Student: How does an antibody grip a surface that mixes acidic patches, arginines and exposed aromatic rings? That is the problem at this site on a Lactococcus nucleotidyltransferase domain-containing protein.

The target is: MSVLSMKEIVEKIRPIIKEYQIPEVWIFGSYARNEASENSDIDLVVNSSDIDDYAFLFDLEEKIEKVLNRSVDIIEEETLYNKRTPQRERFNTSVRNEMFKLI

The starting Fv is: VH: EVQLQESGPGLVKPSETLSLTCTVSGFSASDYRISWVRQPPGKGLEWLGVMDDNGNAFYNSVFKSRLTISKDNSKNQVSLKLSSVTAADTAVYYCARLKGGPGRQFYWGQGTLVTVSS VL: DIVLTQSPDSLAVSLGERATINCRASESLPSSSSSRLHWFQQKPGQPPKLLIYRGSNRASGIPDRFSGSGSRTDFTLTISSLQAEDVAVYYCHQYDIGFSTFGGGTKVEIK

Predicted structure:
């Protein structure tokens, strides 16, 4: 098991991203900071109109986890602009500051 | 083997600061979010806050004014400080990974009882 | 912050009968697209043990008499045929990328 390159991640998830009709994907977390180890999670932000479907989200996460052989967290992009609490806004700002576009 | 272990004094005097350390093994604290959760005797679980993998801490709003969570990646440790304690802060304190997925499990420490008493 | 309200606070069920535990979220899940609902079992002197993750998936080694269901704000844990070893306190838990909330717990006893 090794740290995945950004090219490997894109190549492996693109068929799934197309199947689920997701127009944009960003990465954040340790991979985006170039701090990942072989056991690191892969943290993604996606833009999708279907994200409020519980089954859609979990099916997407499971498929991406399978092709990457890594645990994956997916955040829908809209929620990063949610201002529910000061602590959540601090977290969202941290994600926005480090994320970059993969697709 | 993934393991989390809480350590610290079992007795703290009122008005003082409760200080605990979570030592993790089998994974790096730099790779995962680590939460602190407590349980007063006979009561439910209370989430206190989390240390993010990037070194930022986020807190339950009820405890935010008294709570500090910090980490030392070189020692693979996450620490908790709760200031100005009262008897209401008597609880079993856990550190935990509260995220799982296919092929990965949630992990809890054994918990450590902290009693606030004169 | 998302609040989870469990009902009932305690429940007495005869051996072999069905136990039903409810958890209500203050906001629709997954309204933030990151929220995940889980169920934990806790016996005296032990840390919590995962039963159900992501709403309805049984954790490894959990008997199929345990099932989870529900969506949006209303979630249910069902024990289809209560066994003596199922006497415990049950907690719902939501995970919202980094942030967590627990329900107040439901104590299940043999009637």
């Amino acid at each position: 098991m090794s740290v995945l390159s950004m090219k490997e991640i894109v190549e492996k998830i693109r068929p799934i991203i197309k199947e689920y009709q997701i127009p944009e994907v960003w990465i954040f977390g340790s991979y985006a900071r170039n701090e990942a180890s072989e056991n690191s999670d892969i943290d993604l932000v996606v833009n999708s109109s279907d994200i409020d479907d519980y089954a859609f989200l979990f099916d997407l996460e499971e498929k991406i986890e399978k092709v990457l052989n890594r645990s994956v967290d997916i955040i829908e992009e809209e929620t990063l602009y949610n201002k529910r609490t000061p602590q959540r806004e601090r977290f969202n700002t941290s994600v926005r500051n480090e994320m970059f576009k993969l697709i | 083997e993934v393991q989390l272990q809480e350590s610290g004094p079992g007795l703290v005097k009122p008005s003082e600061t409760l200080s605990l350390t979570c030592t993790v093994s089998g994974f790096s604290a730099s790779d995962y979010r680590i939460s602190w959760v407590r349980q007063p005797p006979g009561k439910g679980l209370e989430w206190l806050g989390v240390m993010d993998d990037n070194g930022n801490a986020f807190y339950n709003s009820v405890f935010k004014s008294r709570l500090t969570i910090s980490k030392d990646n070189s020692k693979n440790q996450v620490s908790l400080k709760l200031s100005s304690v009262t008897a209401a802060d008597t609880a079993v304190y856990y550190c935990a990974r509260l995220k799982g997925g296919p092929g990965r499990q949630f992990y809890w420490g054994q918990g450590t009882l902290v009693t606030v008493s004169s | 912050d998302i609040v989870l309200t469990q009902s009932p606070d305690s429940l007495a069920v005869s051996l072999g009968e069905r136990a039903t535990i409810n958890c209500r979220a203050s906001e629709s899940l997954p309204s933030s697209s990151s929220s995940r609902l889980h169920w934990f079992q806790q016996k005296p002197g032990q840390p919590p043990k995962l039963l159900i993750y992501r709403g309805s998936n049984r954790a490894s080694g959990i008997p199929d008499r345990f099932s989870g269901s529900g969506s949006r704000t209303d979630f249910t844990l069902t024990i289809s045929s209560l066994q003596a070893e199922d006497v415990a306190v049950y907690y719902c838990h939501q995970y919202d990328i980094g942030f967590s909330t627990f329900g107040g717990g439901t104590k299940v006893e043999i009637k």

Tutor: It has to match charges locally while covering the rings. All structures and binding changes here are computed, not measured. Numbering is sequential along each chain, and residues without a VH or VL label belong to the target. Each mutant is compared with the template, the best design so far.

Student: Does VL p.Ser33Ala + VL p.Asp96Ala bind more tightly than the template?

Tutor: No, far less tightly, by prediction. In the template, VL Ser33 rests against Glu76, and VL Asp96 in CDR-L3 forms salt bridges with Arg84 and Arg88. Losing that charge may be costly, but the mutant has no reliable pose to inspect.

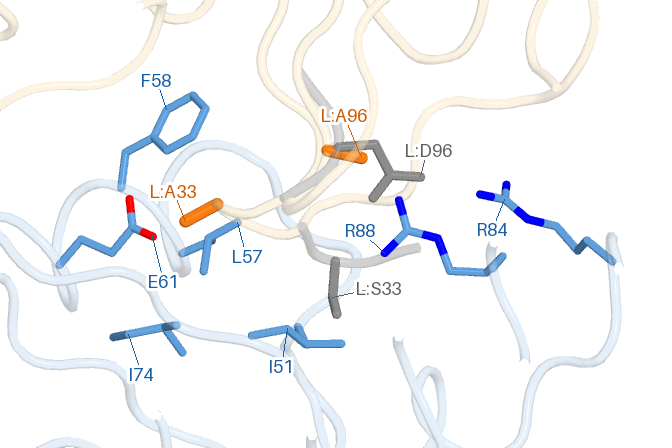
VL p.Ser33Ala + VL p.Asp96Ala is laid onto the template's pose near Arg84 and Arg88, with old side chains gray, new ones orange and target residues blue. Dashes in these pictures mark polar contacts in a single prediction; the text follows the consensus of the predictions, so the two can differ.

Student: Does VH p.Asn54Leu + VH p.Arg104Trp strengthen or weaken the complex?

Tutor: It weakens the modelled complex greatly. VH Leu54 still meets target Arg33 but cannot replace asparagine's hydrogen bond to Ser94, and neighbouring VH Asp53 loses its salt bridge. Gains, including a hydrogen bond from VH Trp104 to Glu65, apparently fail to compensate.

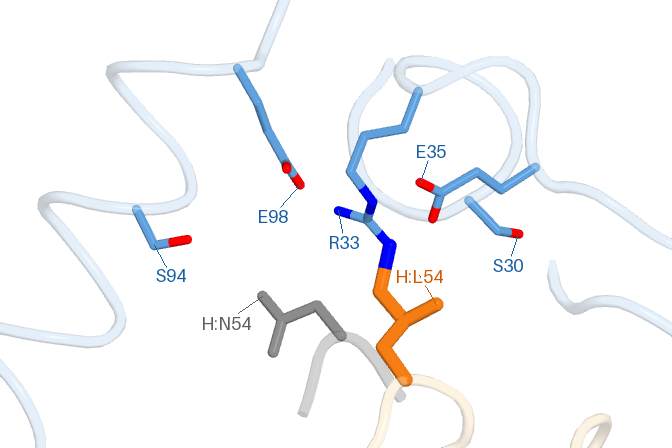
VH p.Asn54Leu is shown with target Arg33 and Ser94.

Student: If VH p.Phe58Asp + VL p.Gly55Tyr were the only difference, would binding remain the same?

Tutor: No, predicted binding falls sharply. VH Phe58 lies against Arg90 and Phe91, packing that a small acid probably cannot supply. VL Gly55 has no steady contact, and without a dependable pose the tyrosine's part is unclear.

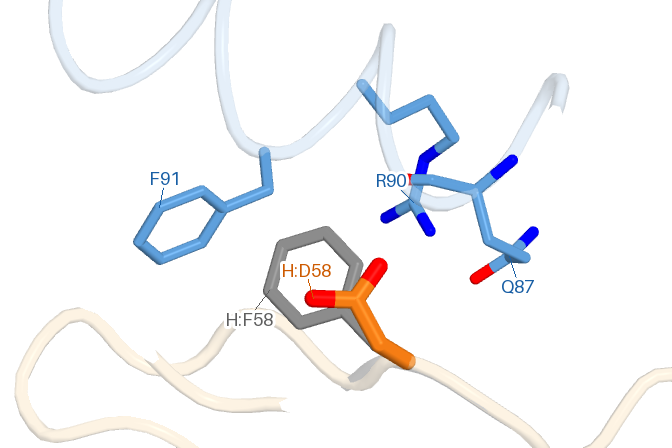
VH p.Phe58Asp is overlaid on the template's pose beside Arg90 and Phe91.

Student: Would VH p.Asp53Trp + VL p.Phe99Asp likely compromise the hold?

Tutor: Yes, severely, in the model, and no convincing pose emerges. The pair removes both the acid that pairs with target Arg33 and the ring that covers Gln87, Arg88 and Phe91. Either loss could matter.

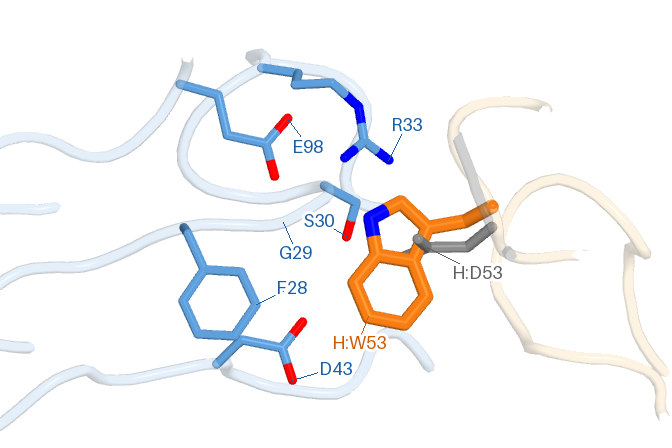
VH p.Asp53Trp is overlaid on the template's pose near target Arg33 and Asp43.

Student: Does VL p.Glu27Asp + VL p.Phe99Trp weaken binding?

Tutor: Yes, it is predicted to. The shorter VL Asp27 loses the salt bridge to Arg84, while VL Trp99 keeps Gln87 and Arg88 but loses Phe91. Reach and shape seem to count even when the chemistry is conserved.

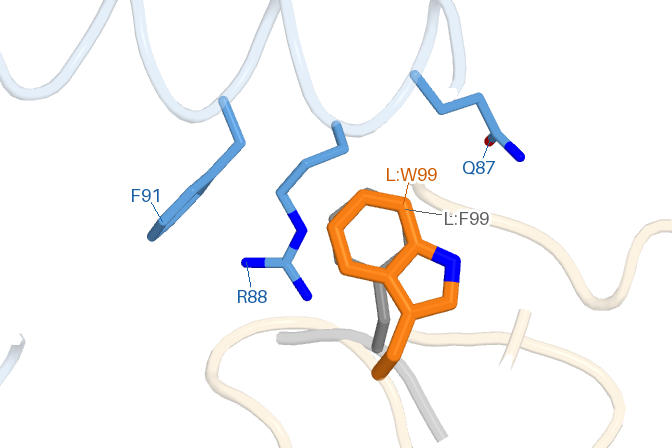
VL p.Phe99Trp is shown with Gln87, Arg88 and Phe91.

Student: Does VH p.Phe58Tyr + VH p.Lys99Arg bind more tightly than the template?

Tutor: Yes, by prediction, so it becomes the template. VH Tyr58 preserves the packing against Arg90 and Phe91. In CDR-H3, VH Arg99 keeps the salt bridges to Asp41 and Asp73 and now also presses against Asp41, as does VH Tyr32. Arginine's broad charged group may suit these clustered acids, though neither mutation is tested alone.

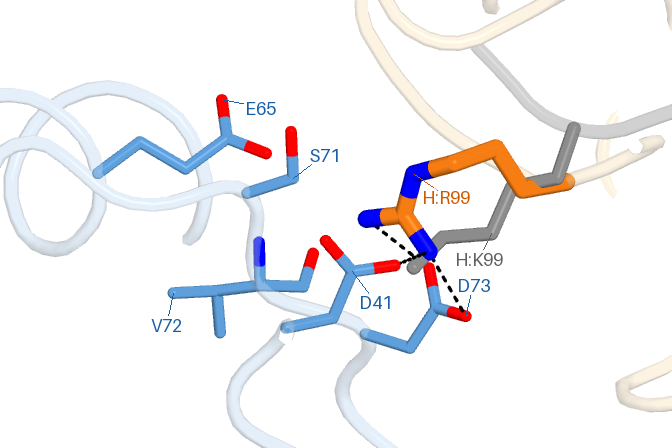
VH p.Lys99Arg is shown with Asp41 and Asp73.

Student: Does VH p.Gly101Arg + VL p.Pro30Tyr strengthen or weaken the complex?

Tutor: It weakens the predicted complex. VH Arg101 reaches Ser71, and VL Tyr30 keeps Tyr54 while trading Leu57 for Phe58. VL Arg54 loses a hydrogen bond to Val72's backbone. Replacing glycine and proline may also disturb the loops.

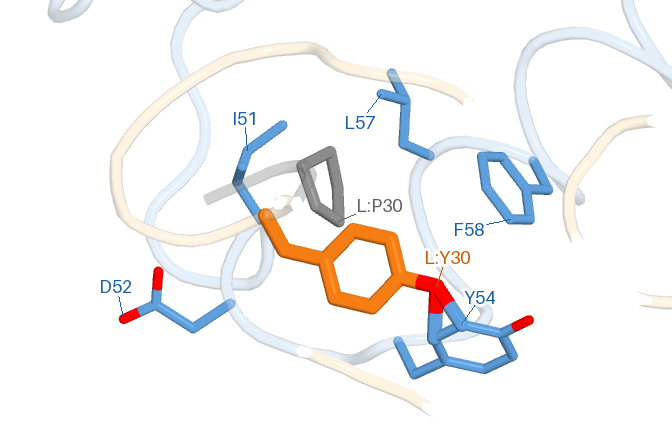
VL p.Pro30Tyr is shown with target Tyr54, Leu57 and Phe58.

Student: With only VH p.Asn54Glu + VL p.Phe99Gln changed, would binding remain the same?

Tutor: No, computed binding drops steeply, and the pose is uncertain. The mutant gives up both the amide that bonds to Ser94 and the ring against Phe91, which polar glutamine probably replaces poorly.

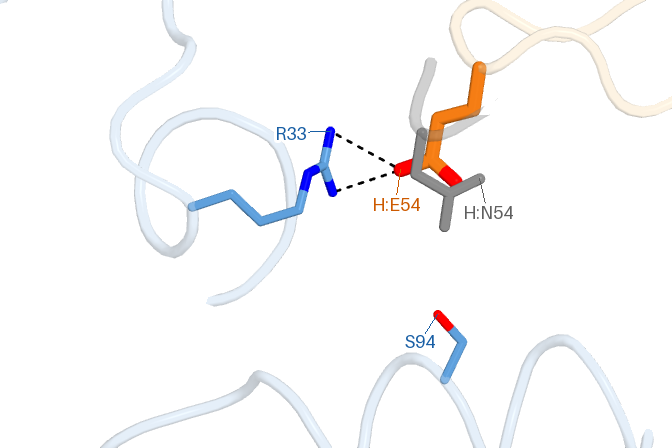
VH p.Asn54Glu is shown with target Arg33 and Ser94.

Student: Would VH p.Asp53Glu + VL p.Leu29Phe likely compromise the hold?

Tutor: Yes, a large loss is expected. VH Glu53 loses the salt bridge to target Arg33 yet stays near Asp43, so it plausibly keeps the repulsion without the attraction. VL residue 29 only grazes Tyr54 in either form.

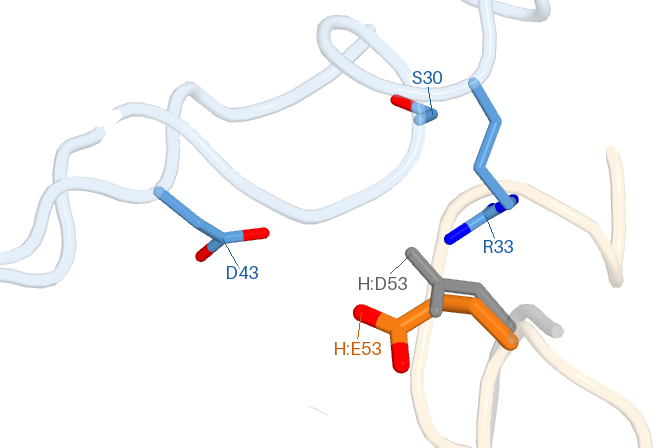
VH p.Asp53Glu is shown with target Arg33 and Asp43.

Student: Does VH p.Asp53Arg + VL p.Ser35Val weaken binding?

Tutor: Yes, greatly, in the prediction. Arginine might suit Asp43, but it replaces target Arg33's partner with a like charge. VL Ser35 has little contact to lose. With no trustworthy pose, this explanation is tentative.

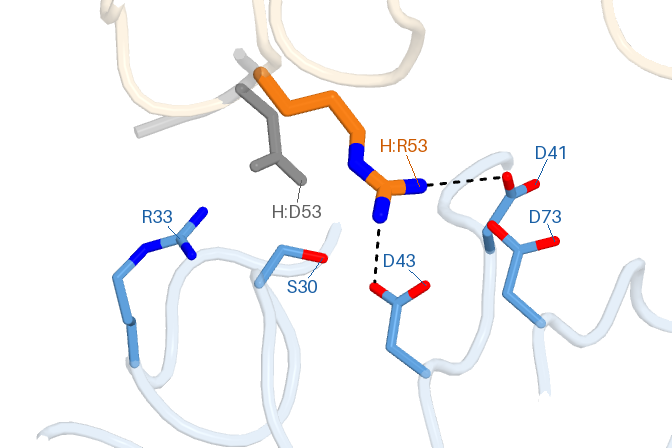
VH p.Asp53Arg is shown with target Arg33, Asp41 and Asp43.

Student: Does VL p.Ser34Asn + VL p.Asp96Tyr bind more tightly than the template?

Tutor: No, far less tightly, as modelled. VL Asn34 gains a hydrogen bond to Glu76 and VL Tyr96 one to Thr79, but the salt bridge to Arg88 disappears, along with hydrogen bonds elsewhere. The new bonds seem a poor exchange.

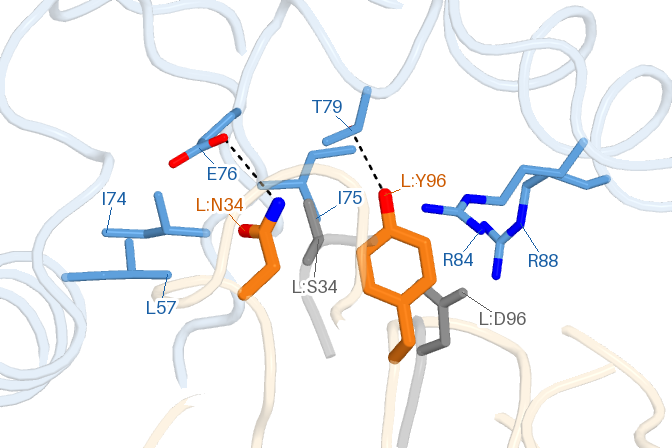
VL p.Ser34Asn + VL p.Asp96Tyr is shown with Glu76, Thr79 and Arg88.

Student: Does VL p.Asn57Leu + VL p.Asp96Phe strengthen or weaken the complex?

Tutor: It is predicted to weaken it greatly. VL Phe96 leans on Arg88 without aspartate's salt bridge or backbone hydrogen bond. VL residue 57 hardly meets Glu62 either way, so suspicion falls on the missing acid, although other contacts shift too.

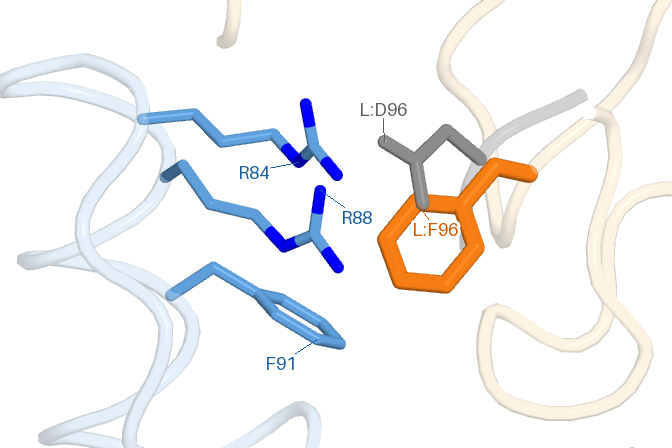
VL p.Asp96Phe is shown with Arg84, Arg88 and Phe91.

Student: If VL p.Tyr95Phe + VL p.Asp96Asn were the only difference, would binding remain the same?

Tutor: No, modelled binding decreases sharply, with no settled pose. Asparagine keeps aspartate's size, which suggests that charge is what matters opposite Arg88. However, VL Tyr95, which brushes Asp73, loses its hydroxyl at the same time.

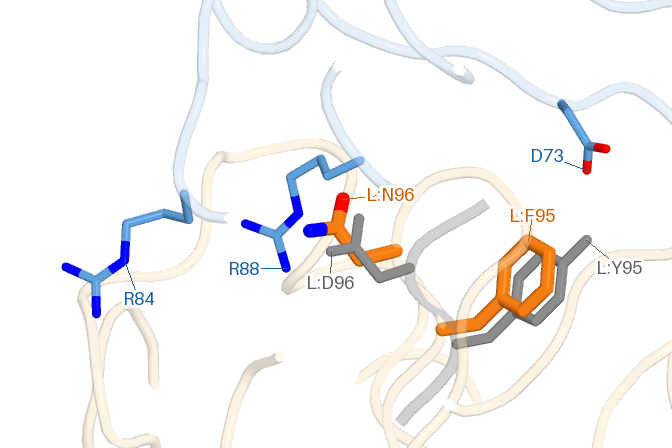
VL p.Tyr95Phe + VL p.Asp96Asn is shown with Asp73, Arg84 and Arg88.

Student: Would VH p.Ala57Leu + VL p.Tyr95Phe likely compromise the hold?

Tutor: Yes, the predicted hold is much weaker, and the pose is unreliable. VH Ala57 bonds to Arg90 through its backbone, which leucine could also do, and VL Tyr95 makes little contact. The contacts do not explain this result.

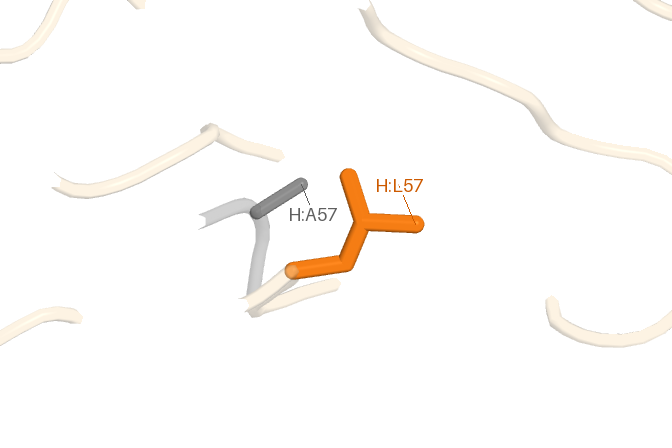
VH p.Ala57Leu is shown with no target residue near enough to draw.

Student: Does VH p.Tyr32His + VL p.Ser35Asn weaken binding?

Tutor: No, it strengthens predicted binding, and this mutant becomes the template. In CDR-H1, VH His32 keeps the hydrogen bond to Asn39's backbone and adds one to Asp41, where tyrosine only packs. In CDR-L1, VL Asn35 settles against target Leu57 and Phe58, whereas serine just skims Tyr54. Either or both could account for the gain.

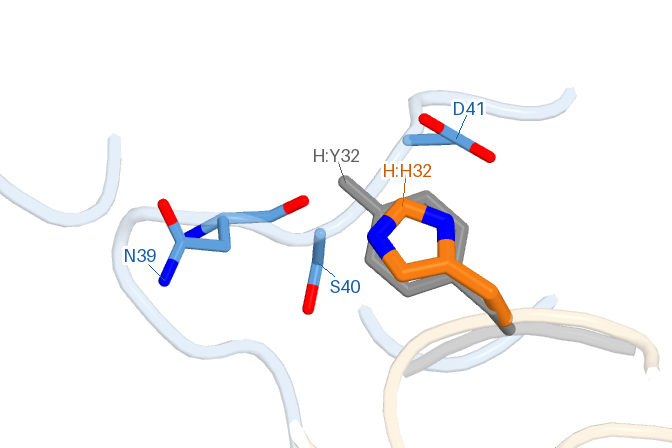
VH p.Tyr32His is shown with Asn39, Ser40 and Asp41.

Student: Does VH p.Asn54Gln + VL p.Ser32Asp bind more tightly than the template?

Tutor: No, far less tightly, by prediction. Yet VH Gln54 keeps target Arg33 and Ser94 and adds a hydrogen bond to Glu98, while VL Asp32 scarcely reaches Tyr54. These contacts leave the loss unexplained.

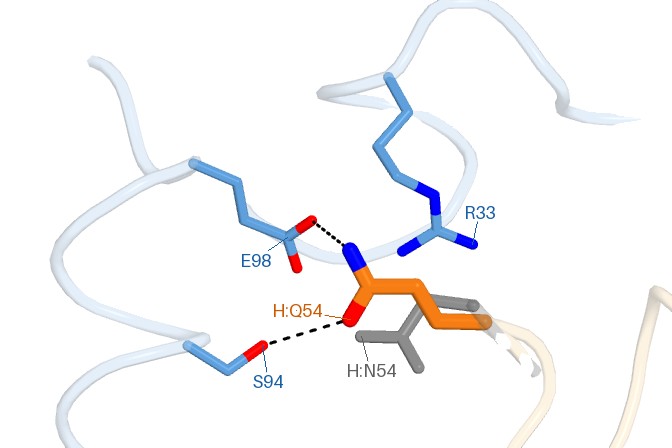
VH p.Asn54Gln is shown with target Arg33, Ser94 and Glu98.

Student: Does VL p.Pro30Ser + VL p.Ser31Ala strengthen or weaken the complex?

Tutor: Neither, to any clear degree in the model, so the template stays. VL Ser30 makes only glancing contacts, and VL Ala31 exchanges packing against Asp52 for Tyr54 and a backbone hydrogen bond to Glu76. The trade appears about even.

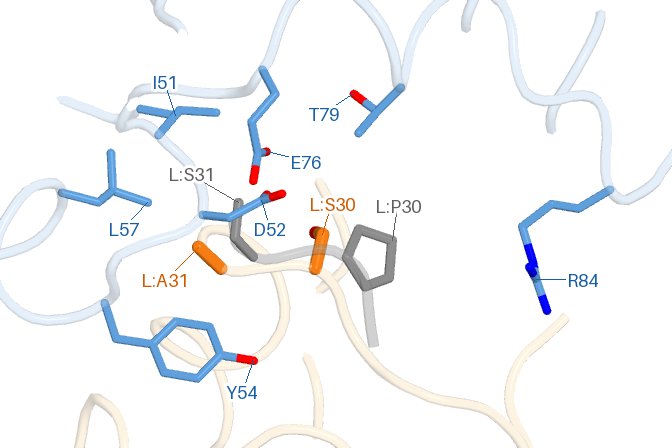
VL p.Pro30Ser + VL p.Ser31Ala is shown with target Asp52, Tyr54 and Glu76.

Student: With only VL p.Asn35Lys + VL p.Tyr95Phe changed, would binding remain the same?

Tutor: No, it is expected to decrease. VL Lys35 keeps target Phe58 but swaps Leu57 for Tyr54, bringing a charge to a largely nonpolar patch. VL Phe95 still only brushes Asp73, but every mutant carrying it fares worse, so it may share the blame.

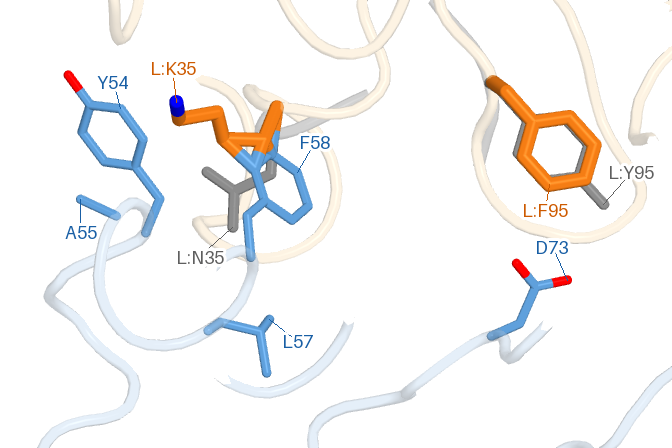
VL p.Asn35Lys + VL p.Tyr95Phe is shown with target Tyr54, Leu57, Phe58 and Asp73.

Student: Which design is best overall?

Tutor: The one carrying VH p.Tyr32His + VH p.Phe58Tyr + VH p.Lys99Arg + VL p.Ser35Asn. It is predicted to bind better than the start, with a confidently modelled interface.

Its sequence is: VH: EVQLQESGPGLVKPSETLSLTCTVSGFSASDHRISWVRQPPGKGLEWLGVMDDNGNAYYNSVFKSRLTISKDNSKNQVSLKLSSVTAADTAVYYCARLRGGPGRQFYWGQGTLVTVSS VL: DIVLTQSPDSLAVSLGERATINCRASESLPSSSSNRLHWFQQKPGQPPKLLIYRGSNRASGIPDRFSGSGSRTDFTLTISSLQAEDVAVYYCHQYDIGFSTFGGGTKVEIK

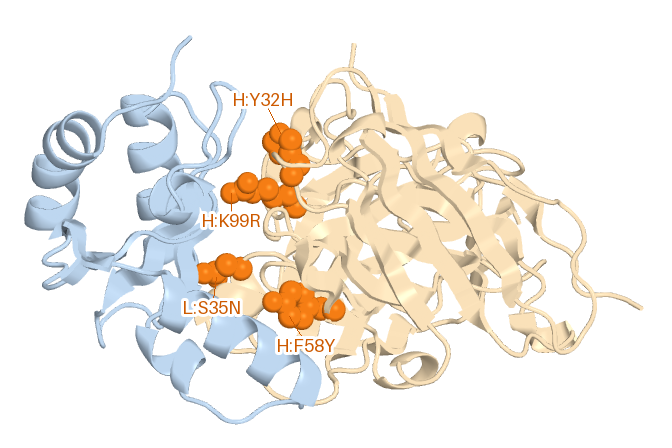
The final complex shows the target in pale blue and the binder in pale orange, with mutated side chains as orange spheres.

Student: So what does this target want from a binder?

Tutor: The predictions favor locally matched charges: short acids at VH 53 and VL 96 facing target Arg33 and Arg88, and arginine at VH 99 among Asp41, Asp43 and Asp73. Around Phe91 they favor rings, with tyrosine or phenylalanine at VH 58 and phenylalanine at VL 99. Compact polar side chains complete the fit: histidine at VH 32 and asparagine at VH 54 and VL 35.

They argue against removing those acids, putting acids or amides in place of those rings, or dropping the hydroxyl of VL Tyr95. Even slightly longer side chains at VH 53 and VH 54 accompany large predicted losses. Because the mutations come in pairs, each single-position preference remains an inference.